Designing a minibinder against a Listeria IrrE-like protein

A tryptophan on a β-strand is the landmark of this site, on the IrrE N-terminal-like domain-containing protein from Listeria. Hydrophobic, charged and polar side chains occupy the strands and loops around it. The binder is a helical protein of 80 residues.

Target sequence: MWVKKEVADLINKHGTNEPVELCDILGILLISWDMHEDMNGIYKYLRRNKLIYYNNRLPEHRVRFVIAHELAHAILHPNSNAAYLRNTSWTMLSKAEKQAHEFATYLLIHGINRSDYETKKNLLRAIGIPMEMERFI

Starting binder: SKDEVAGILSHYLADDDIEELLDRLINSDDEEVRAIKASLIKNSGVSLEELEEGLEAYKNSDDKKEAADDFTLFFARSQA

Computed backbone of the complex, before any changes:
């Protein structure tokens, strides 16, 4: 809904949907960090600096999504710290975390032709989006 | 263990308990503290000398919150 519009506006303004490129354009510090296995990433706002930490233990195909999730906080919730935990059920997620999942999904699927994929699950797998995000597509 | 140290560091990052962490690193020299310091060096690419200089600057600061923020930003930027 409004999250989808925010994603479209961001991509149109900067000409890319790649999370790492957007971090560079927006001056967001992107830090690879060794974390507990239950933590995917952290967004911090600190003295006007936006910091994204992602767990260096993440499988490579998941890194784009985790960075996109933390980038959502930099755009939608810029003044609030956040942690993205691996094993939180949908009903237990905060509104901000649900919005970050939605943002990351829309960011990564932007411009993708759905008809090129036989199933929603095939699309998610090909792009590296967690299966739980099927709810947004 | 490695998972315990990683858990401690990510907990302090997530919960803004950096001052508590830094105080512990200054006031103790046990095996766990040494493991935490080694993990900080590995994560940030900062040398042991730079870590100890940062801890000393924090220790001597009149404003612990500001010094902890400086520490955090230094380590974040050093990874680049």
């Amino acid at each position: 809904m409004w999250v989808k519009k925010e994603v479209a506006d961001l991509i149109n303004k900067h000409g890319t949907n790649e999370p790492v490129e957007l971090c560079d354009i927006l001056g967001i510090l992107l830090i690879s960090w060794d974390m507990h296995e239950d933590m995917n990433g952290i967004y911090k706002y600190l003295r006007r600096n936006k910091l994204i930490y992602y767990n260096n233990r993440l499988p490579e195909h998941r890194v784009r999504f985790v960075i996109a999730h933390e980038l959502a906080h930099a755009i939608l919730h810029p003044n609030s710290n956040a942690a993205y935990l691996r094993n939180t059920s949908w009903t237990m997620l905060s509104k901000a975390e649900k919005q970050a999942h939605e943002f990351a999904t829309y960011l990564l699927i932007h411009g993708i032709n759905r008809s090129d994929y036989e199933t929603k699950k095939n699309l998610l797998r090909a792009i590296g989006i967690p299966m739980e995000m099927e709810r947004f597509i | 263990s490695k998972d315990e140290v990683a858990g401690i560091l990510s907990h302090y990052l997530a919960d803004d308990d950096i001052e508590e962490l830094l105080d512990r690193l200054i006031n103790s020299d046990d095996e766990e503290v040494r493991a935490i310091k080694a993990s900080l060096i590995k994560n940030s690419g900062v040398s042991l000398e730079e870590l100890e200089e940062g801890l000393e600057a924090y220790k001597n600061s009149d404003d612990k919150k500001e010094a902890a923020d400086d520490f955090t930003l230094f380590f974040a930027r050093s990874q680049a």

All structures and binding changes here come from computer modelling, with nothing measured. Each trial makes substitutions in the reference, meaning the best binder so far.

1. The binder is altered by N43Q and A80Q, and its predicted grip tightens. On helix 3, Q43 does what asparagine did, lying against target W33 and D34 and hydrogen bonding to the D34 backbone. At the C-terminus, where alanine had no steady contact, Q80 reaches target L29 and bonds to the backbone of target L30. That extra anchor may explain the gain, and both substitutions enter the reference.

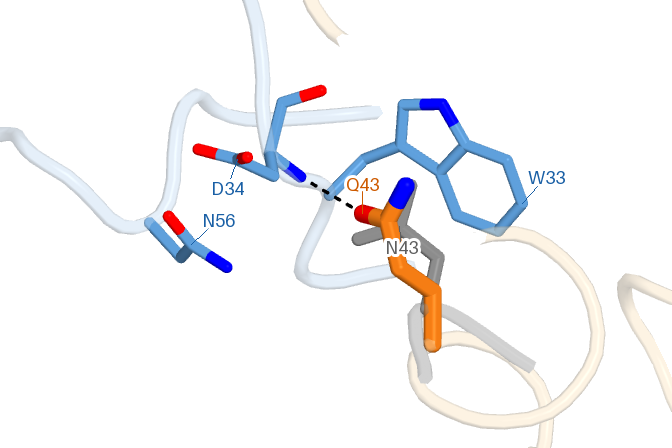
N43Q beside target W33, D34 and N56, with the old side chain gray, the new one orange and the target's residues blue. Only one of the repeated predictions is pictured each time, with dashes for its possible hydrogen bonds; the text counts only contacts that most of the models share.

2. Predicted binding after A6G and L73F is far worse than the reference's. Glycine in helix 1 only grazes target D34 and M35, where alanine sat snugly, and tends to destabilize helices. On helix 5, F73 trades target L46 and L51 for L29, while binder R77 loses its hydrogen bond to target N49. Both patches seem to fit less well.

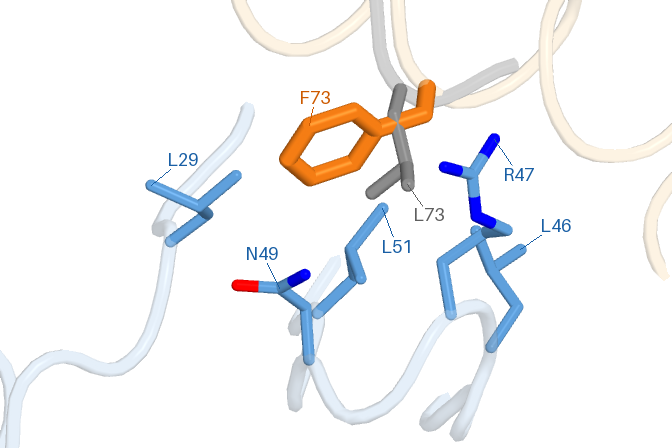
L73F among target L29, L46, R47, N49 and L51.

3. The L13F, L40M variant is a worse binder than the reference in the model. Binder L13, on helix 1, meets target I42, K44 and Y53 and makes a backbone hydrogen bond to K44. Phenylalanine keeps only Y53, perhaps because its rigid ring fits poorly. On helix 3, M40 merely brushes target W33, which leucine rested against.

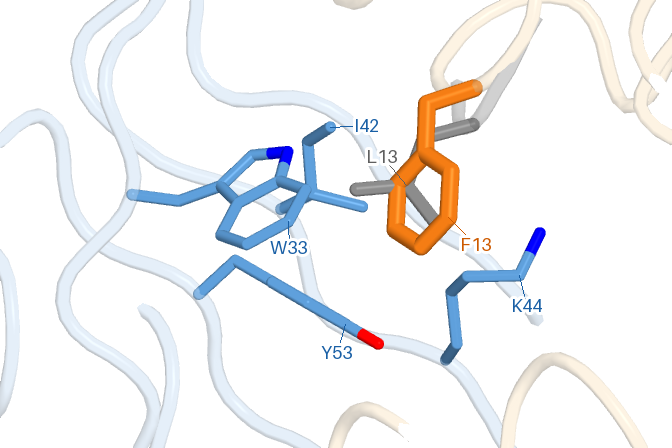
L13F with target W33, I42, K44 and Y53.

4. With S10M and H11F, predicted binding is diminished. Methionine in helix 1 keeps serine's contact with target M39 but exchanges M35 for H36, and binder L13 slips off the side of target K44. Neither residue at binder position 11 engages the target steadily. The longer side chain at 10 may disturb the seating of the helix.

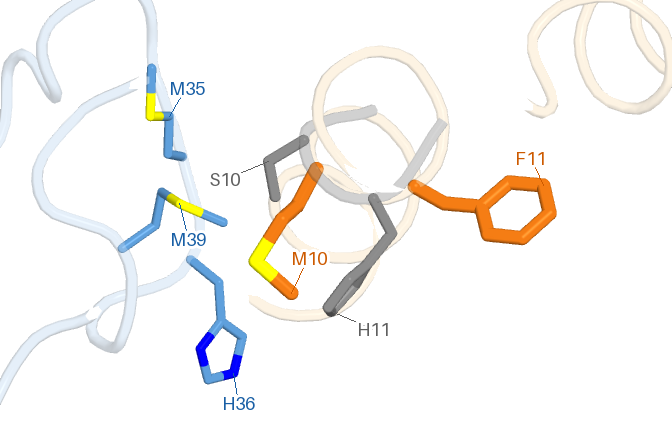
S10M and H11F near target M35, H36 and M39.

5. The K2R, S10T variant is predicted to bind more tightly than the reference. Lysine at the start of helix 1 hardly reached target R57, whereas R2 forms a salt bridge with target D34, though close to the like charge of R57. T10 stays against target M39, trades M35 for H36 and hydrogen bonds to the H36 backbone. Either could help, and both are carried forward.

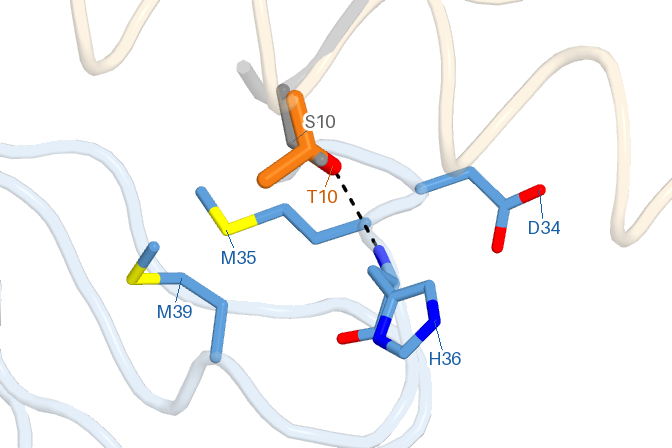
S10T beside target D34, M35, H36 and M39.

6. Substituting D16N and D69L greatly loosens the modelled grip. In the loop after helix 1, the salt bridge from binder D16 to target K44 becomes a neutral hydrogen bond. On helix 5, L69 touches target L46 and R47 just as aspartate did, and binder T10 loses side contact with target H36. Removing negative charge beside basic target residues is a possible cause.

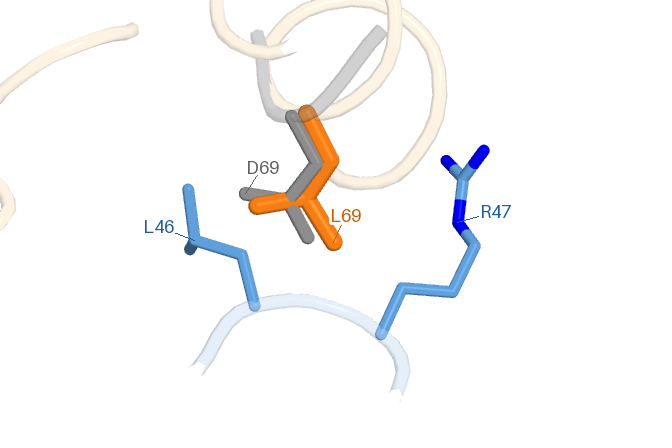
D69L next to target L46 and R47.

7. After A6W and Q43F, computed binding falls far below that of the reference. W6 spreads beyond alanine's contacts to target H36 and R57, but binder T10 comes away from target H36, and binder L13 leaves target I42 and K44 for W33. F43 gives up both target W33 and the hydrogen bond to the D34 backbone. The rings probably crowd this region, and phenylalanine has no amide to offer the backbone.

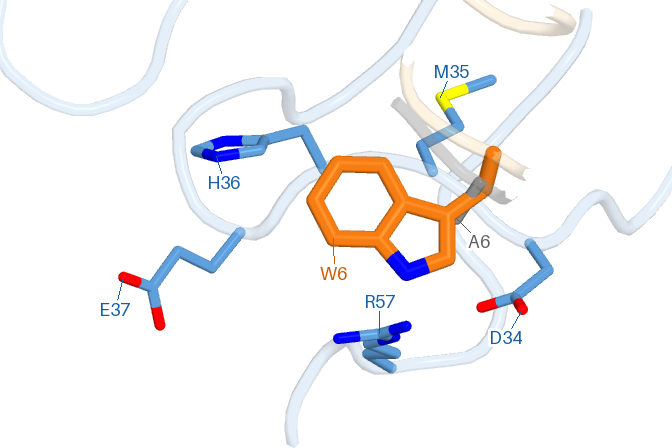
A6W with target D34, M35, H36, E37 and R57.

8. The L40M, D69A variant is expected to be about as good a binder as the reference, which stays unchanged. M40 again only skims target W33, and A69 keeps target L46 while losing R47. Neither the leucine at 40 nor the charge at 69 appears essential, so lost charge at 69 alone is an unlikely explanation for trial 6.

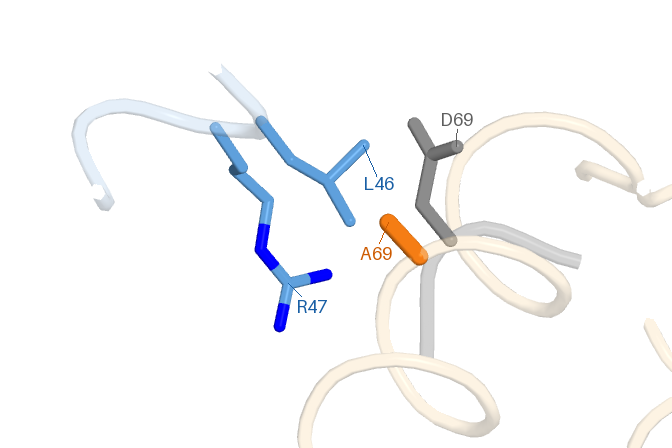
D69A beside target L46 and R47.

9. With L40M and F75L, predicted binding is enhanced. M40 has no steady hold on target W33, but L75 on helix 5 now meets that ring, where phenylalanine had no lasting contact. Binder L13 also reaches W33. The gain comes despite losing side contacts from binder L13 to target K44 and binder L73 to target L51, plus the salt bridge from binder D16 to K44. Better leucine packing around the tryptophan is a plausible reason, and the pair joins the reference.

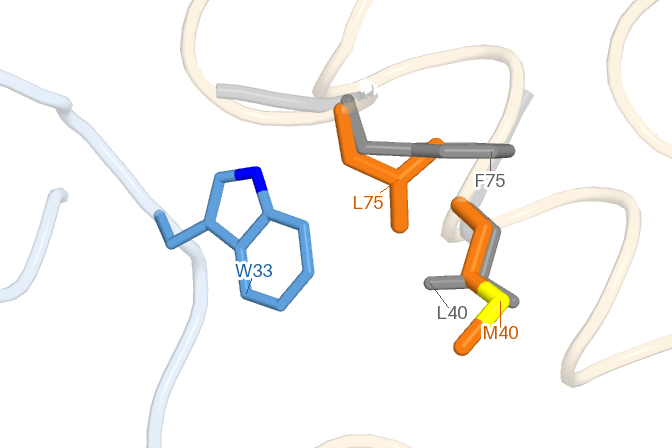
L40M and F75L around target W33.

10. The L13Y, D69E variant binds about as tightly as the reference in the model and is not kept. Y13 retains target Y53 and the backbone bond to K44, and leans on K44 in place of W33 and M35. E69 preserves aspartate's contacts. Binder L75 leaves target W33, while binder D16 regains its salt bridge to target K44 and bonds to target N81, so gains and losses may cancel.

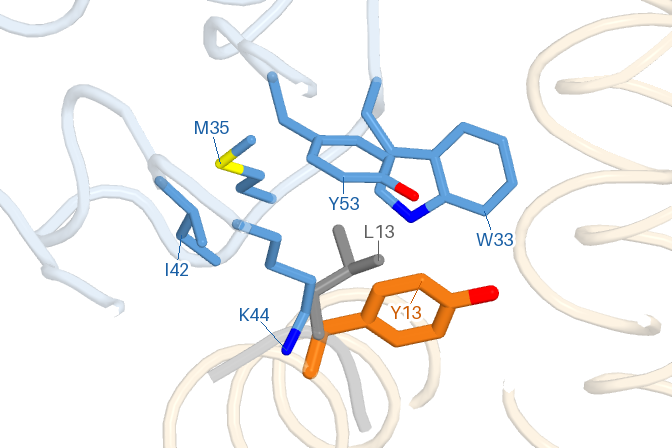
L13Y among target W33, M35, I42, K44 and Y53.

11. Introducing G7T and E66D leaves the predicted grip much as it was, and the reference stands. T7 on helix 1 settles against target H36, which glycine scarcely reached. On helix 5, D66 keeps glutamate's salt bridge to target R47, suggesting that either acid serves here.

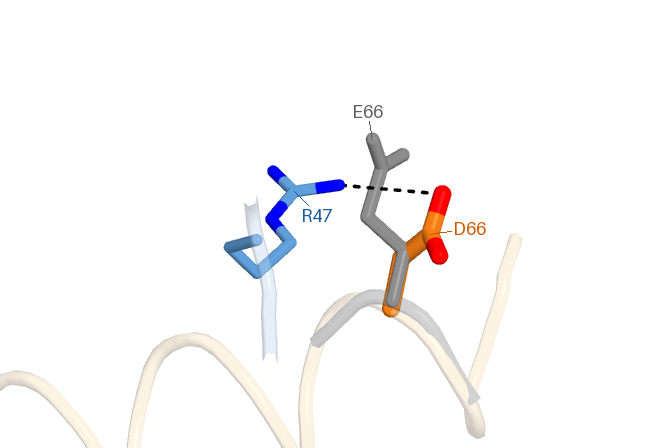
E66D facing target R47.

12. Modelled binding after D69M and Q80F is far worse than the reference's. M69 keeps target L46 and R47, but F80 loses target L29 and cannot make glutamine's side-chain hydrogen bond to the L30 backbone. Binder L75 also leaves target W33. Gains elsewhere, including a bond from binder Q43 to target N56, do not compensate. The lost terminal anchor is one suspect; another is a large hydrophobic residue at 69, as in trial 6.

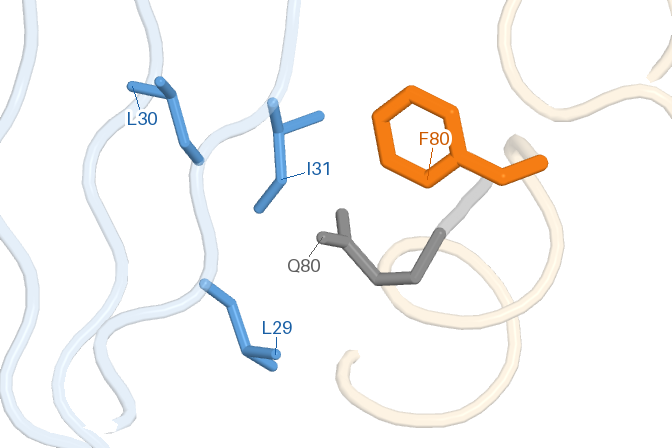
Q80F near target L29, L30 and I31.

13. The L75K, A76Q variant is predicted to be a far worse binder than the reference. The model cannot place it reliably on the target, so its contacts are unknown. In the reference, binder L75 covers target W33 and binder A76 fits against target I31. A charge and a larger polar group probably suit this hydrophobic face poorly.

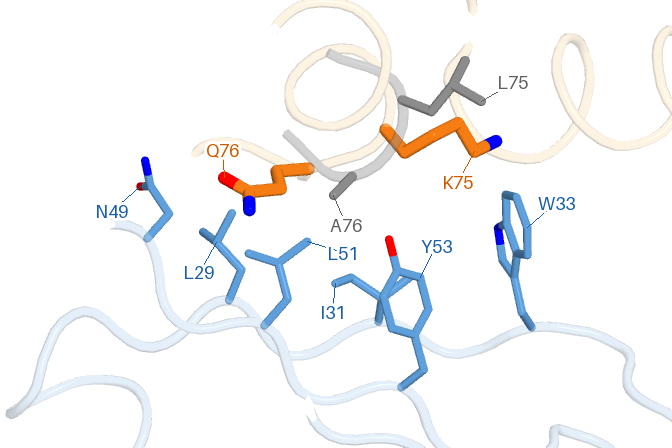
L75K and A76Q laid onto the earlier design's pose, with target L29, I31, W33, N49, L51 and Y53.

14. With Q43N and L73I, predicted binding is preserved, and the reference is unchanged. N43 has less contact with target D34 but keeps W33 and the D34 backbone bond. I73 retains target L46 and N49 and adds R47. Both conservative swaps seem tolerated, which hints that Q80 mattered more than Q43 in trial 1.

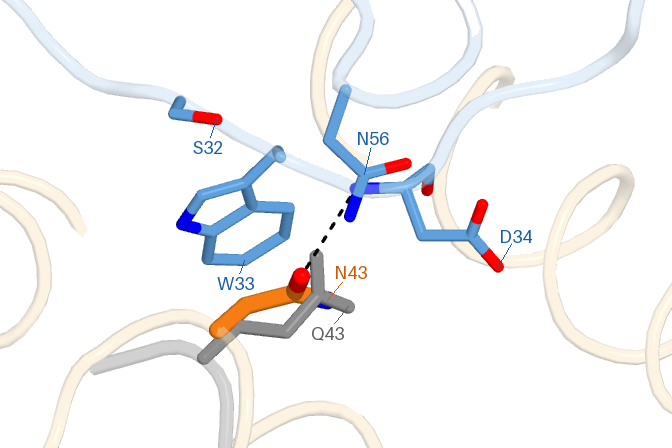
Q43N with target S32, W33, D34 and N56.

15. The S28N, A57E variant is computed to bind about as tightly as the reference and is not adopted. Binder position 28 lies in a loop and 57 in helix 4. Neither has a steady target contact before or after, consistent with the unchanged result.

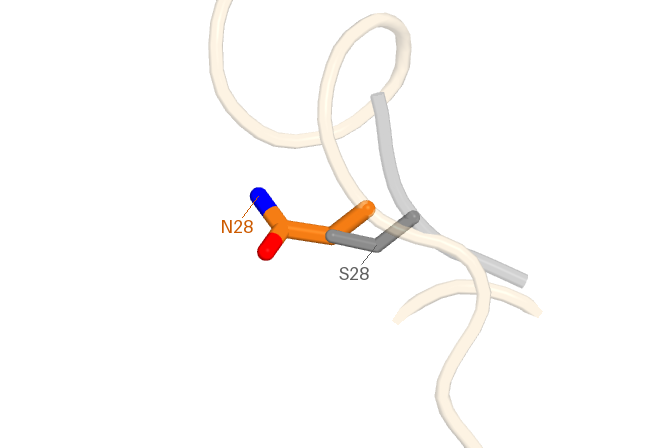
S28N, with no target residue close enough to be drawn.

16. The binder is altered by T10S and Q80A, and its predicted grip loosens. S10 keeps the bond to the target H36 backbone but loses threonine's snug contact with that residue. A80 lets go of target L29 and L30. These reversals support the value of T10, Q80 or both, without separating them.

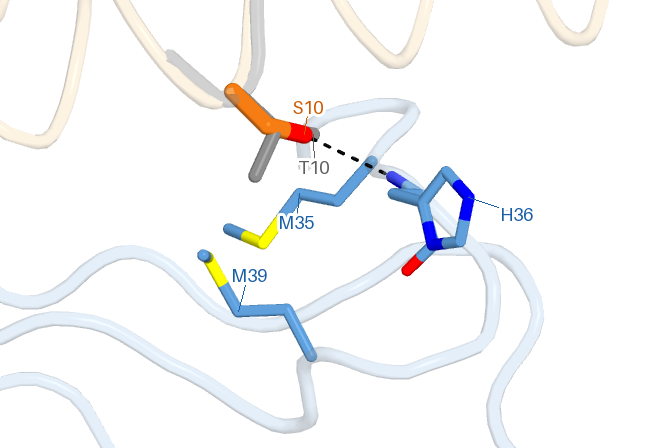
T10S beside target M35, H36 and M39.

17. Predicted binding after Q43D and D69S is worse than the reference's. D43 keeps target W33 and the D34 backbone bond with less contact to D34 itself, much like asparagine, while S69 keeps target L46 and R47. The contacts explain little, though repulsion between binder D43 and target D34 is possible.

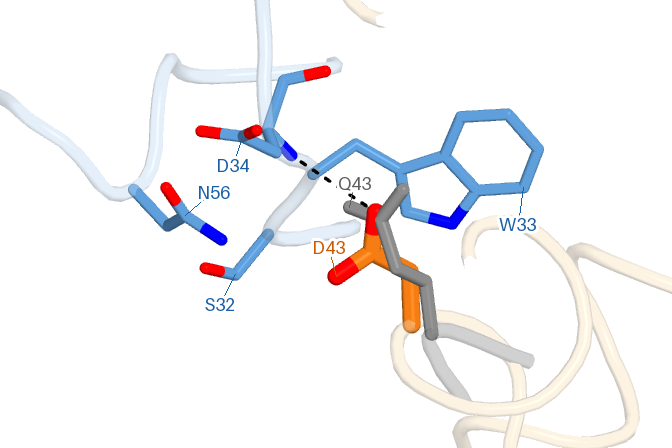
Q43D near target S32, W33, D34 and N56.

The best design overall comes from trial 9 and carries K2R, S10T, L40M, N43Q, F75L and A80Q. It is predicted to bind far better than the starting binder, with a confidently modelled interface, although the salt bridge from binder R2 is not among its final contacts.

Final binder: SRDEVAGILTHYLADDDIEELLDRLINSDDEEVRAIKASMIKQSGVSLEELEEGLEAYKNSDDKKEAADDFTLFLARSQQ

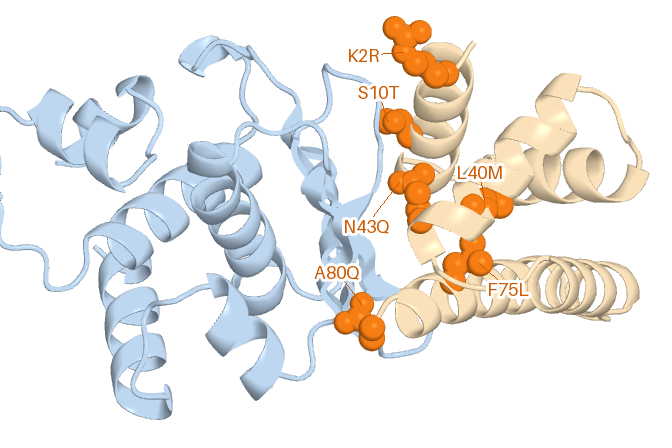
The whole final complex, with the target pale blue, the binder pale orange and side chains that differ from the start as orange spheres.

The predictions favor a hydrophobic center with polar anchors around it. Binder Y12, L13, Q43 and L75 surround target W33. Leucine suits 13 and 75, with tyrosine also tolerated at 13. Alanines at binder 6 and 76 fit against target M35 and I31 respectively, and leucine or isoleucine at binder 73 covers target L46.

For anchors, the predictions favor threonine at binder 10, an amide at 43 and glutamines at 79 and 80, which bond to the target backbone at H36, D34, S32 and L30 respectively. Acids at binder 66 and 70 pair with target R47, and binder D3 pairs with target R57.

Since the substitutions came in pairs, the warnings are tentative. The predictions argue against glycine or tryptophan at binder 6, methionine at 10, phenylalanine at 13, 43, 73 or 80, aspartate at 43, large hydrophobic residues at 69, and long polar or charged side chains at 75 and 76.